Researcher: Which surface does this binder cover? The target is an acyl-CoA thioesterase from Silvanigrella, and the binder is an 80-residue minibinder.

Target: MDLNSEWLFIENFKLRWSDIDVYGHLTSSRYIDISIESRSLYLNDELLYFNKLQLITKSLNLDFKKSIYYHDPIILKLKLLSISNASFELLTAFYVNDFLHAEVITKLVVFDKEQNRIIKVPEMIKNKLQLKNSNL

Starting binder: GIEKIKELIKKLKVNGRPISVIIRALEKVVRYMEKGAAKETKFDLQLSLQNMKKFLKDNPDDENKKTLEELIKEVEKELQ

Here is the predicted structure of the unmutated complex.
Amino acid sequence: MDLNSEWLFIENFKLRWSDIDVYGHLTSSRYIDISIESRSLYLNDELLYFNKLQLITKSLNLDFKKSIYYHDPIILKLKLLSISNASFELLTAFYVNDFLHAEVITKLVVFDKEQNRIIKVPEMIKNKLQLKNSNL
Amino acid sequence: GIEKIKELIKKLKVNGRPISVIIRALEKVVRYMEKGAAKETKFDLQLSLQNMKKFLKDNPDDENKKTLEELIKEVEKELQ
């Protein structure tokens, strides 16, 4: 059973020319940068900055299924894969025309700048990651 | 409403990291409001309100004071 099957956000993304390699494809390293940007859009610096918190990447997995080209209409989708007191895992999925082209899975821990140590995932972050739309 | 919040965001002068964080957060709230995402909208509105108030308390003479006070008022209306 999925722990969380709902997408946390779905957004259009437009590549820059600098994101493209000489062969016309989205450069492999940019998938990582874009995945960081996508989670910042959802969790945003607001939660982290005003509470003196920092997200630290513990591990990262990239799965490249199909190339992405400059003019491809990209949809980024963000999902919570797992969450515990110690860490959480996020998926950034890269879609082009409803087909999955790449997945980036990131395992994250929370660093408290005031205590200068890794802490349990704060409730405010858990709450943000587990928001559910109950409008239907 | 949304249009007033969007107008006020444009008036904010980026003079440091706290203002840029506030702008990004408010732009995200606007996107949730446009999508009709009620739970995300309420959560992010409450957070933005708290952080703008904290910023003004810590920085009472900031050049963005008037614009932030207007934003606080508009966000409070949306939470009512």

Modeller: Mainly the target's largely helical stretch from L41 to F50, along with E11 on a strand and K128 and L131 on another helix. The binder meets it with its second and third helices. All structures and binding effects here are computational predictions, with no measurements behind them.

Researcher: Take A25E/R31N. On the binder's second helix, A25 rests against target E46 and R31 forms a salt bridge with target E11. Is this variant worse at binding than the starting design?

Modeller: Yes, it is predicted to be worse, with no reliable placement on the target. It may suffer from putting an acid beside target E46, from losing the salt bridge, or both.

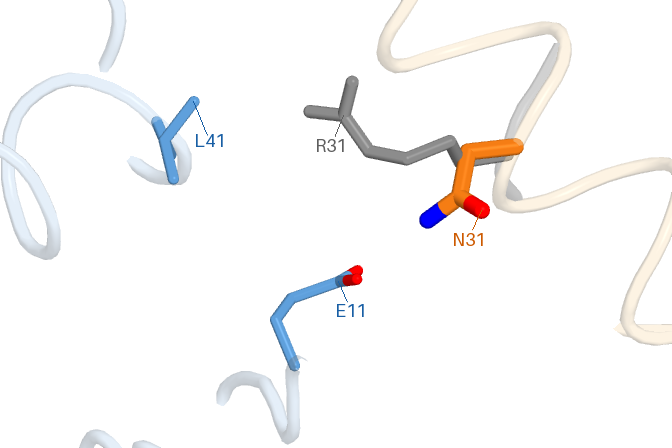
R31N near target E11 and L41, laid onto the starting pose, with the old side chain gray, the new one orange and target residues blue. Here and below, any dashes link polar atoms that lie close in one sampled model; the text goes by what most predictions agree on, which may be fewer bonds.

Researcher: Binder V21, on the same helix, sits among target D45, E46, Y49 and F50. Would V21H be expected to raise or lower binding?

Modeller: Lower it, most likely by a lot. No dependable pose emerges. A larger, polar ring may fit poorly where valine nestles against the aromatics.

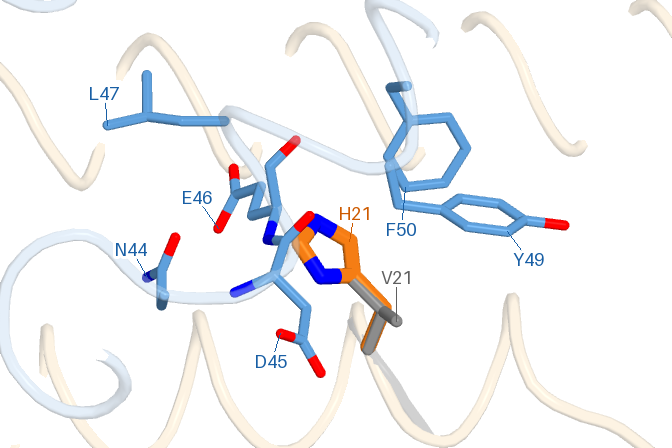
V21H laid onto the starting pose, among target D45, E46, Y49 and F50.

Researcher: I'm deciding whether to order A37L. Binder A37 is in a loop and makes no lasting target contact. Is binding better or worse?

Modeller: Better, by prediction, so this becomes the best design so far. Leucine only grazes target K132, but binder K39 now meets target L131 and binder F43 meets target N127. The benefit may come indirectly, from how the loop seats the third helix.

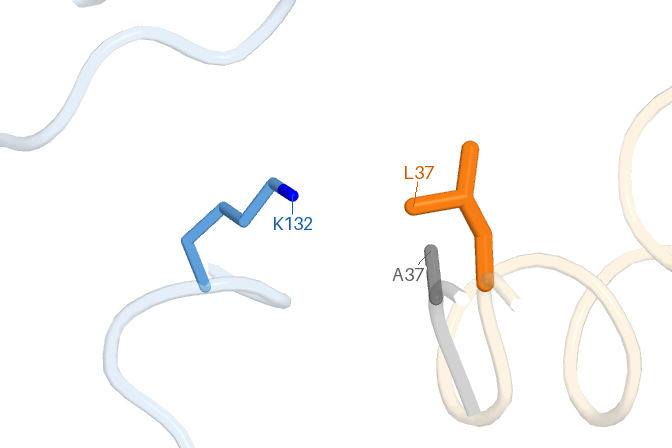
A37L beside target K132.

Researcher: On that third helix, binder L47 touches target E46, L47 and M124, while binder N51 hydrogen-bonds to the backbone of target E46 and touches F50. Before I order L47W/N51I, does it hurt binding?

Modeller: Yes, predicted binding suffers badly, and the variant finds no convincing pose. Tryptophan may be too bulky, and isoleucine's side chain cannot make the hydrogen bond, but I can't separate their effects.

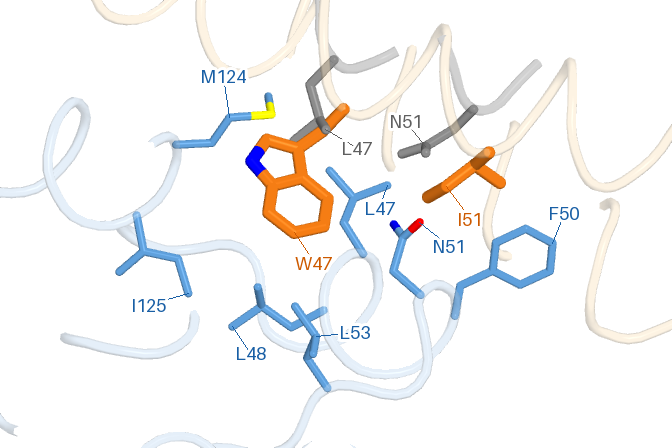
L47W/N51I with target L47, F50 and M124.

Researcher: Binder Y32, on the second helix, brushes target L41, Y42 and K128. Binder E40, on the third, touches target L131 and forms a salt bridge with K132. Does Y32F/E40Q give better affinity?

Modeller: Yes, better predicted affinity, and both mutations are kept. The pose shifts: F32 settles against target L41 and Y42, and Q40 lies on Y42 and hydrogen-bonds to its backbone. Binder R24 switches its salt bridge from target D45 to E46. Shedding a hydroxyl and a charge plausibly suits this hydrophobic patch, though neither mutation can take the credit alone.

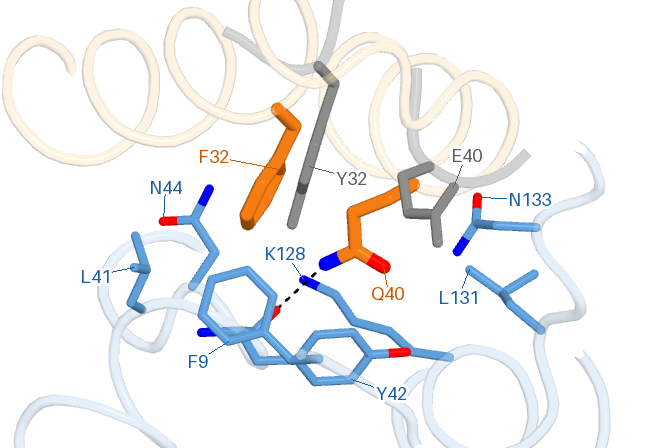
Y32F/E40Q with target L41, Y42 and L131.

Researcher: In this pose, binder V21 touches target E46, Y49 and F50. Is V21H worse at binding than the best design so far?

Modeller: No, the predictions are comparable, and valine stays. Histidine hydrogen-bonds to target E46 and keeps Y49 but loses F50, perhaps an even trade. Its effect seems to depend on the surrounding design.

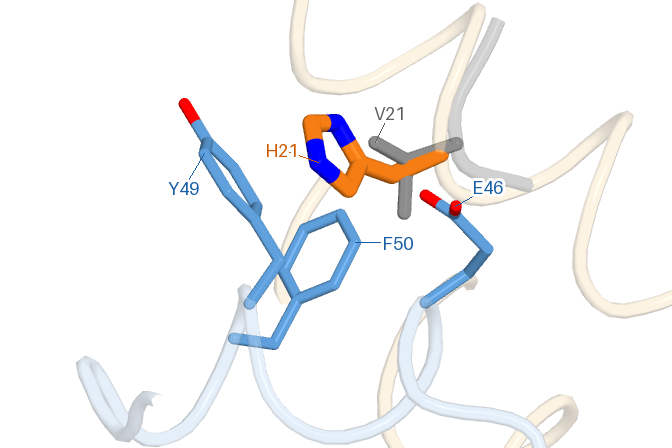
V21H with target E46, Y49 and F50.

Researcher: Binder A25 now touches target L47, and its backbone hydrogen-bonds to target N44. Should A25S raise or lower binding?

Modeller: Lower it sharply, the prediction says. Serine lies against target E46 instead, while binder F32 loses target L41 and binder L37 loses target F9 and N133. That so small a change spreads so far suggests a snug site that favors a small, nonpolar side chain.

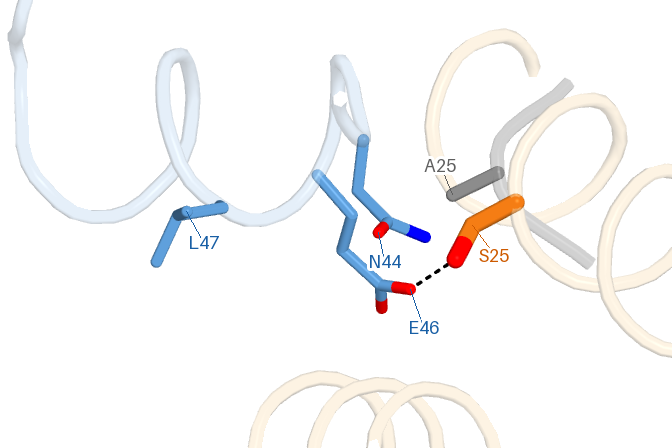
A25S with target N44, E46 and L47.

Researcher: Binder P18, on the second helix, rests on target Y49 and F50, and binder Q40 has its hold on target Y42. If I order P18E/Q40D, do I get better or worse binding?

Modeller: Much worse, as modelled. E18 has no stable contact, and D40 touches target L131 instead of Y42. Both mutations put charge where a neutral residue met aromatic rings, so either could be responsible.

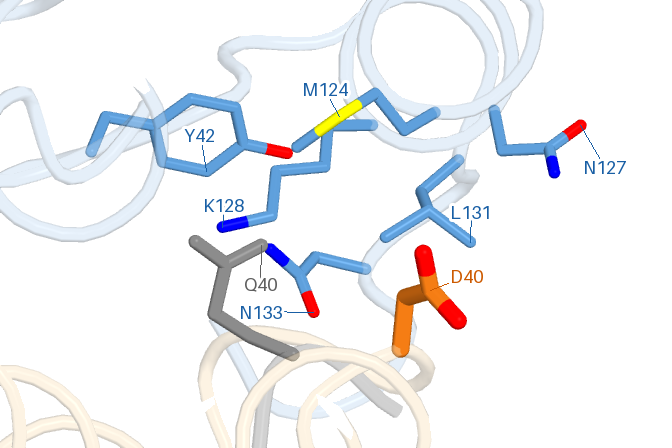
Q40D with target Y42, K128 and L131.

Researcher: Binder F43, on the third helix, lies against target M124, K128 and L131. Does F43Y hurt binding?

Modeller: No, it's predicted to be essentially neutral, and isn't kept. Tyrosine hydrogen-bonds to the backbone of target M124 and touches N127, K128 and L131. Binder K35 loses its salt bridge to target E11, which may offset any gain.

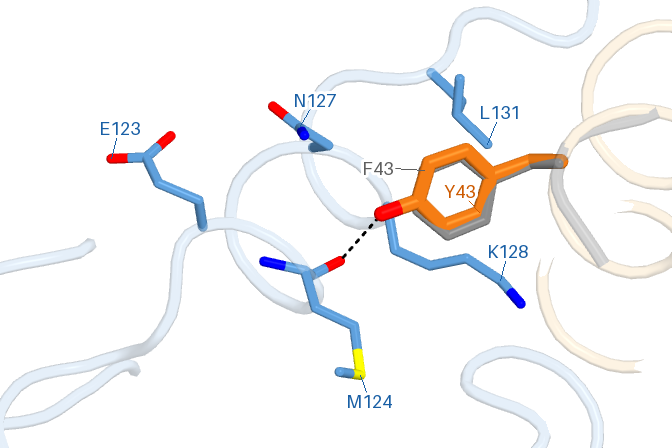
F43Y with target M124, N127, K128 and L131.

Researcher: In the binder's loop, L37 now touches target F9, N133 and L136, while K54 on the third helix just reaches target F50. Does L37F/K54R improve affinity?

Modeller: No, predicted affinity is far poorer. F37 trades target F9 for N135, and R54 lies on target F50 and hydrogen-bonds to its backbone. Meanwhile binder R24 returns to target D45, and binder A25 loses its bond to target N44. The new contacts may come at the cost of unseating the second helix, though which mutation does that is unclear.

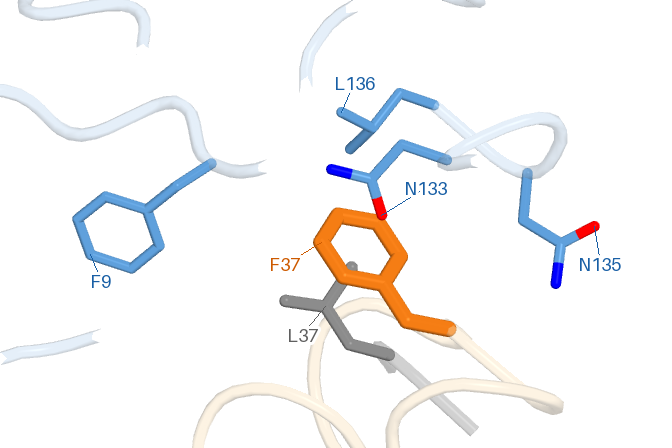
L37F with target F9, N133, N135 and L136.

Researcher: Binder R24 forms a salt bridge with target E46, and binder A25 sits against target N44 and L47. Is R24K/A25L worse at binding?

Modeller: Yes, far worse in the prediction, with no trustworthy pose. Lysine keeps the charge but offers fewer hydrogen bonds than arginine. Leucine may crowd the site, which would fit the other losses on enlarging A25, but this pair doesn't isolate it.

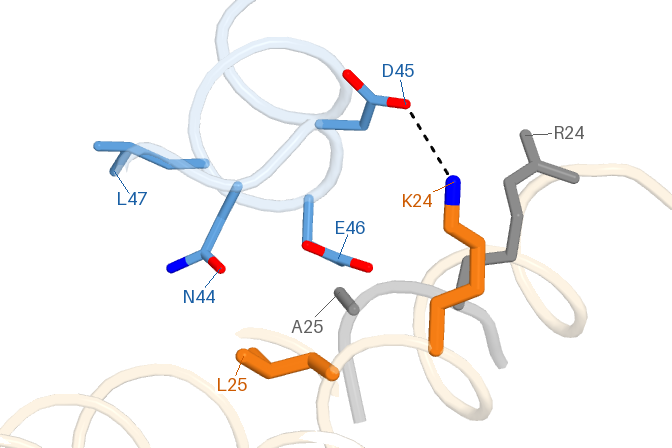
R24K/A25L with target N44, D45, E46 and L47.

Researcher: Binder K28, on the second helix, hydrogen-bonds to target S40, touches L41 and N44, and forms a salt bridge with E46. Would you expect K28T to raise or lower binding?

Modeller: Lower it, most likely by a wide margin. Threonine only skims target L41 and N44, and binder R24 also loses target E46. Lysine's reach and positive charge probably both matter for tying these residues together.

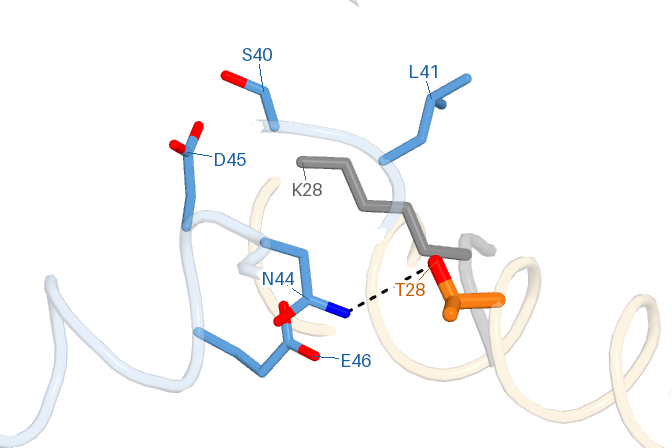
K28T with target S40, L41, N44 and E46.

Researcher: On the third helix, binder K39 touches target K132 and makes hydrogen bonds to it and to N133. Binder F43 covers target M124, K128 and L131. I'm considering K39Q/F43E: better or worse binding?

Modeller: Better; predicted binding improves, and both mutations are carried forward. Q39 rests on target L131, E43 hardly reaches target N127, and binder K28 sits closer against target S40. The contacts don't explain the gain well. Removing a positive charge and adding a negative one may suit the neighborhood of target K128 and K132.

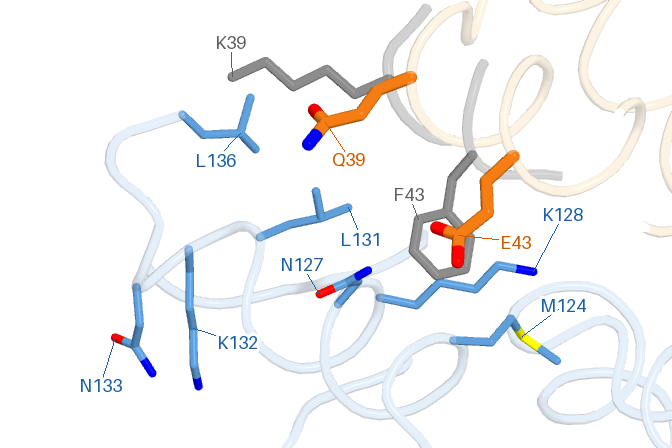
K39Q/F43E with target N127, K128, L131 and K132.

Researcher: Binder L47 touches target L47 and M124. Before L47Y goes on the order sheet, does it hurt binding?

Modeller: No, it's computed to be about neutral, so leucine stays. Tyrosine meets the same target residues. There seems to be room for a ring, so bulk alone may not explain the L47W/N51I result.

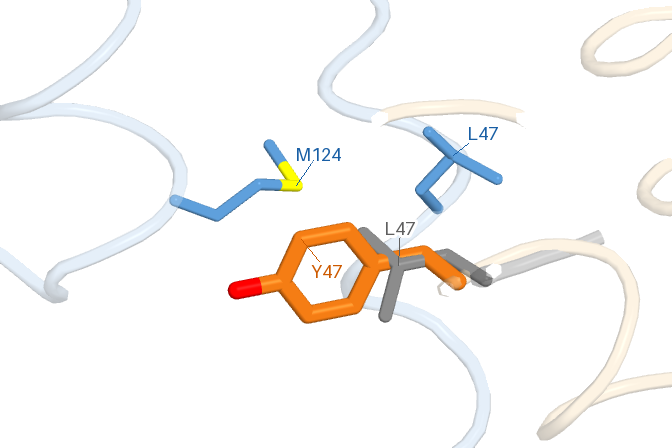
L47Y with target L47 and M124.

Researcher: Binder V21 still touches target E46, Y49 and F50, and binder E43 only grazes target N127. Does V21H/E43F give better affinity?

Modeller: No, poorer predicted affinity. H21 keeps target E46 and Y49 but loses F50. F43 spreads over target M124, N127, K128 and L131, while binder Q39 loses target L131 and binder K28 eases off target S40. This pair alone can't show which mutation costs more.

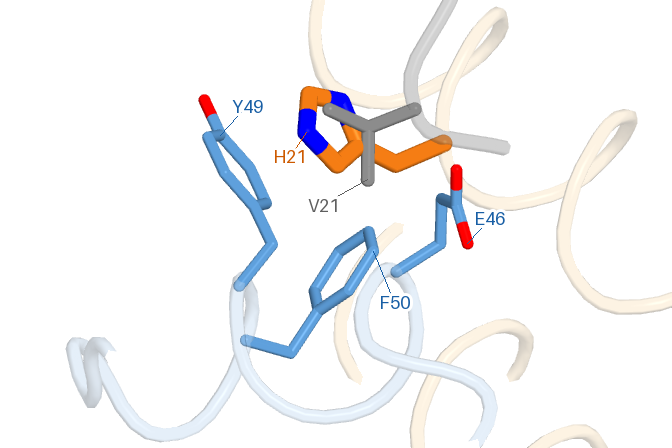
V21H with target E46, Y49 and F50.

Researcher: Take E43F by itself, replacing just that light touch on target N127. Is it worse at binding than the best design so far?

Modeller: Yes, it is predicted to be worse. Phenylalanine regains target M124, K128 and L131, but binder Q39 and K28 loosen as before. So with Q39 present, glutamate is favored despite touching less, perhaps through longer-range attraction to the target's lysines.

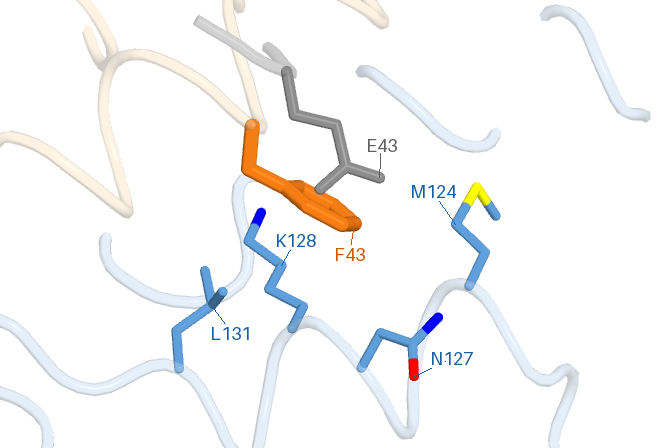
E43F with target M124, N127, K128 and L131.

Researcher: And V21H by itself, where valine meets target E46, Y49 and F50? Would it raise or lower binding?

Modeller: Lower it, most likely. Histidine hydrogen-bonds to target E46 and touches Y49, but again misses F50, and binder Q39 loses target L131. The hydrogen bond seems at best to make up for the lost hydrophobic contact, and here it falls short.

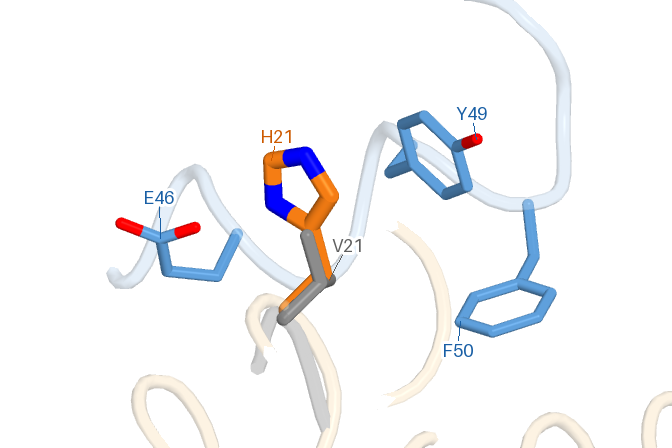
V21H with target E46, Y49 and F50.

Researcher: Which design is best overall?

Modeller: The one carrying Y32F/A37L/K39Q/E40Q/F43E. It is predicted to bind far better than the start, with a confidently modelled interface.

Final binder: GIEKIKELIKKLKVNGRPISVIIRALEKVVRFMEKGLAQQTKEDLQLSLQNMKKFLKDNPDDENKKTLEELIKEVEKELQ

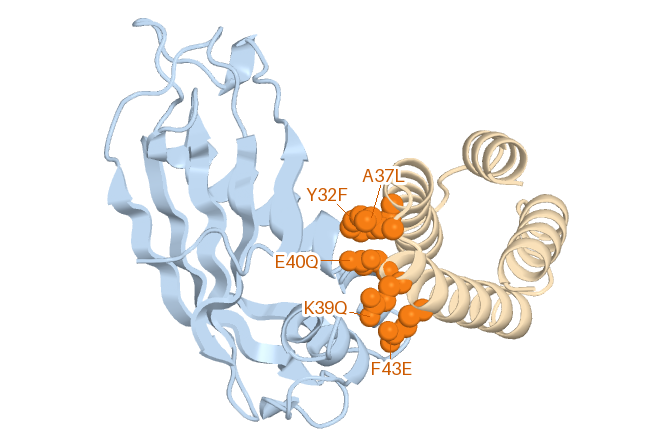
The final complex, with the target pale blue, the binder pale orange and side chains that differ from the start as orange spheres.

Researcher: What does this target want from a binder?

Modeller: The predictions favor a second helix that matches each patch it crosses. Compact nonpolar residues, binder P18 and V21, meet target Y49 and F50, with I22 also on F50. Binder A25 stays small beside target N44 and L47. Long, positive side chains, binder R24 and K28, pair with target E46, and R31 with target E11. Binder F32 covers target F9, L41 and Y42.

In the binder's loop, leucine is favored over alanine at 37. On its third helix, leucine or tyrosine at 47 suits target L47 and M124, N51 hydrogen-bonds to the target backbone, and D44 pairs with target K128. Glutamines at 39 and 40 and glutamate at 43 are favored, though only the glutamate is supported by a single mutation.

The predictions argue against enlarging binder A25, shortening K28, putting histidine at 21 or restoring phenylalanine at 43. Acids at binder 18 and 40, and the pairs L47W/N51I and L37F/K54R, are disfavored as combinations. An added contact is not enough to recommend a mutation, especially if it unsettles the second helix around target N44 and E46.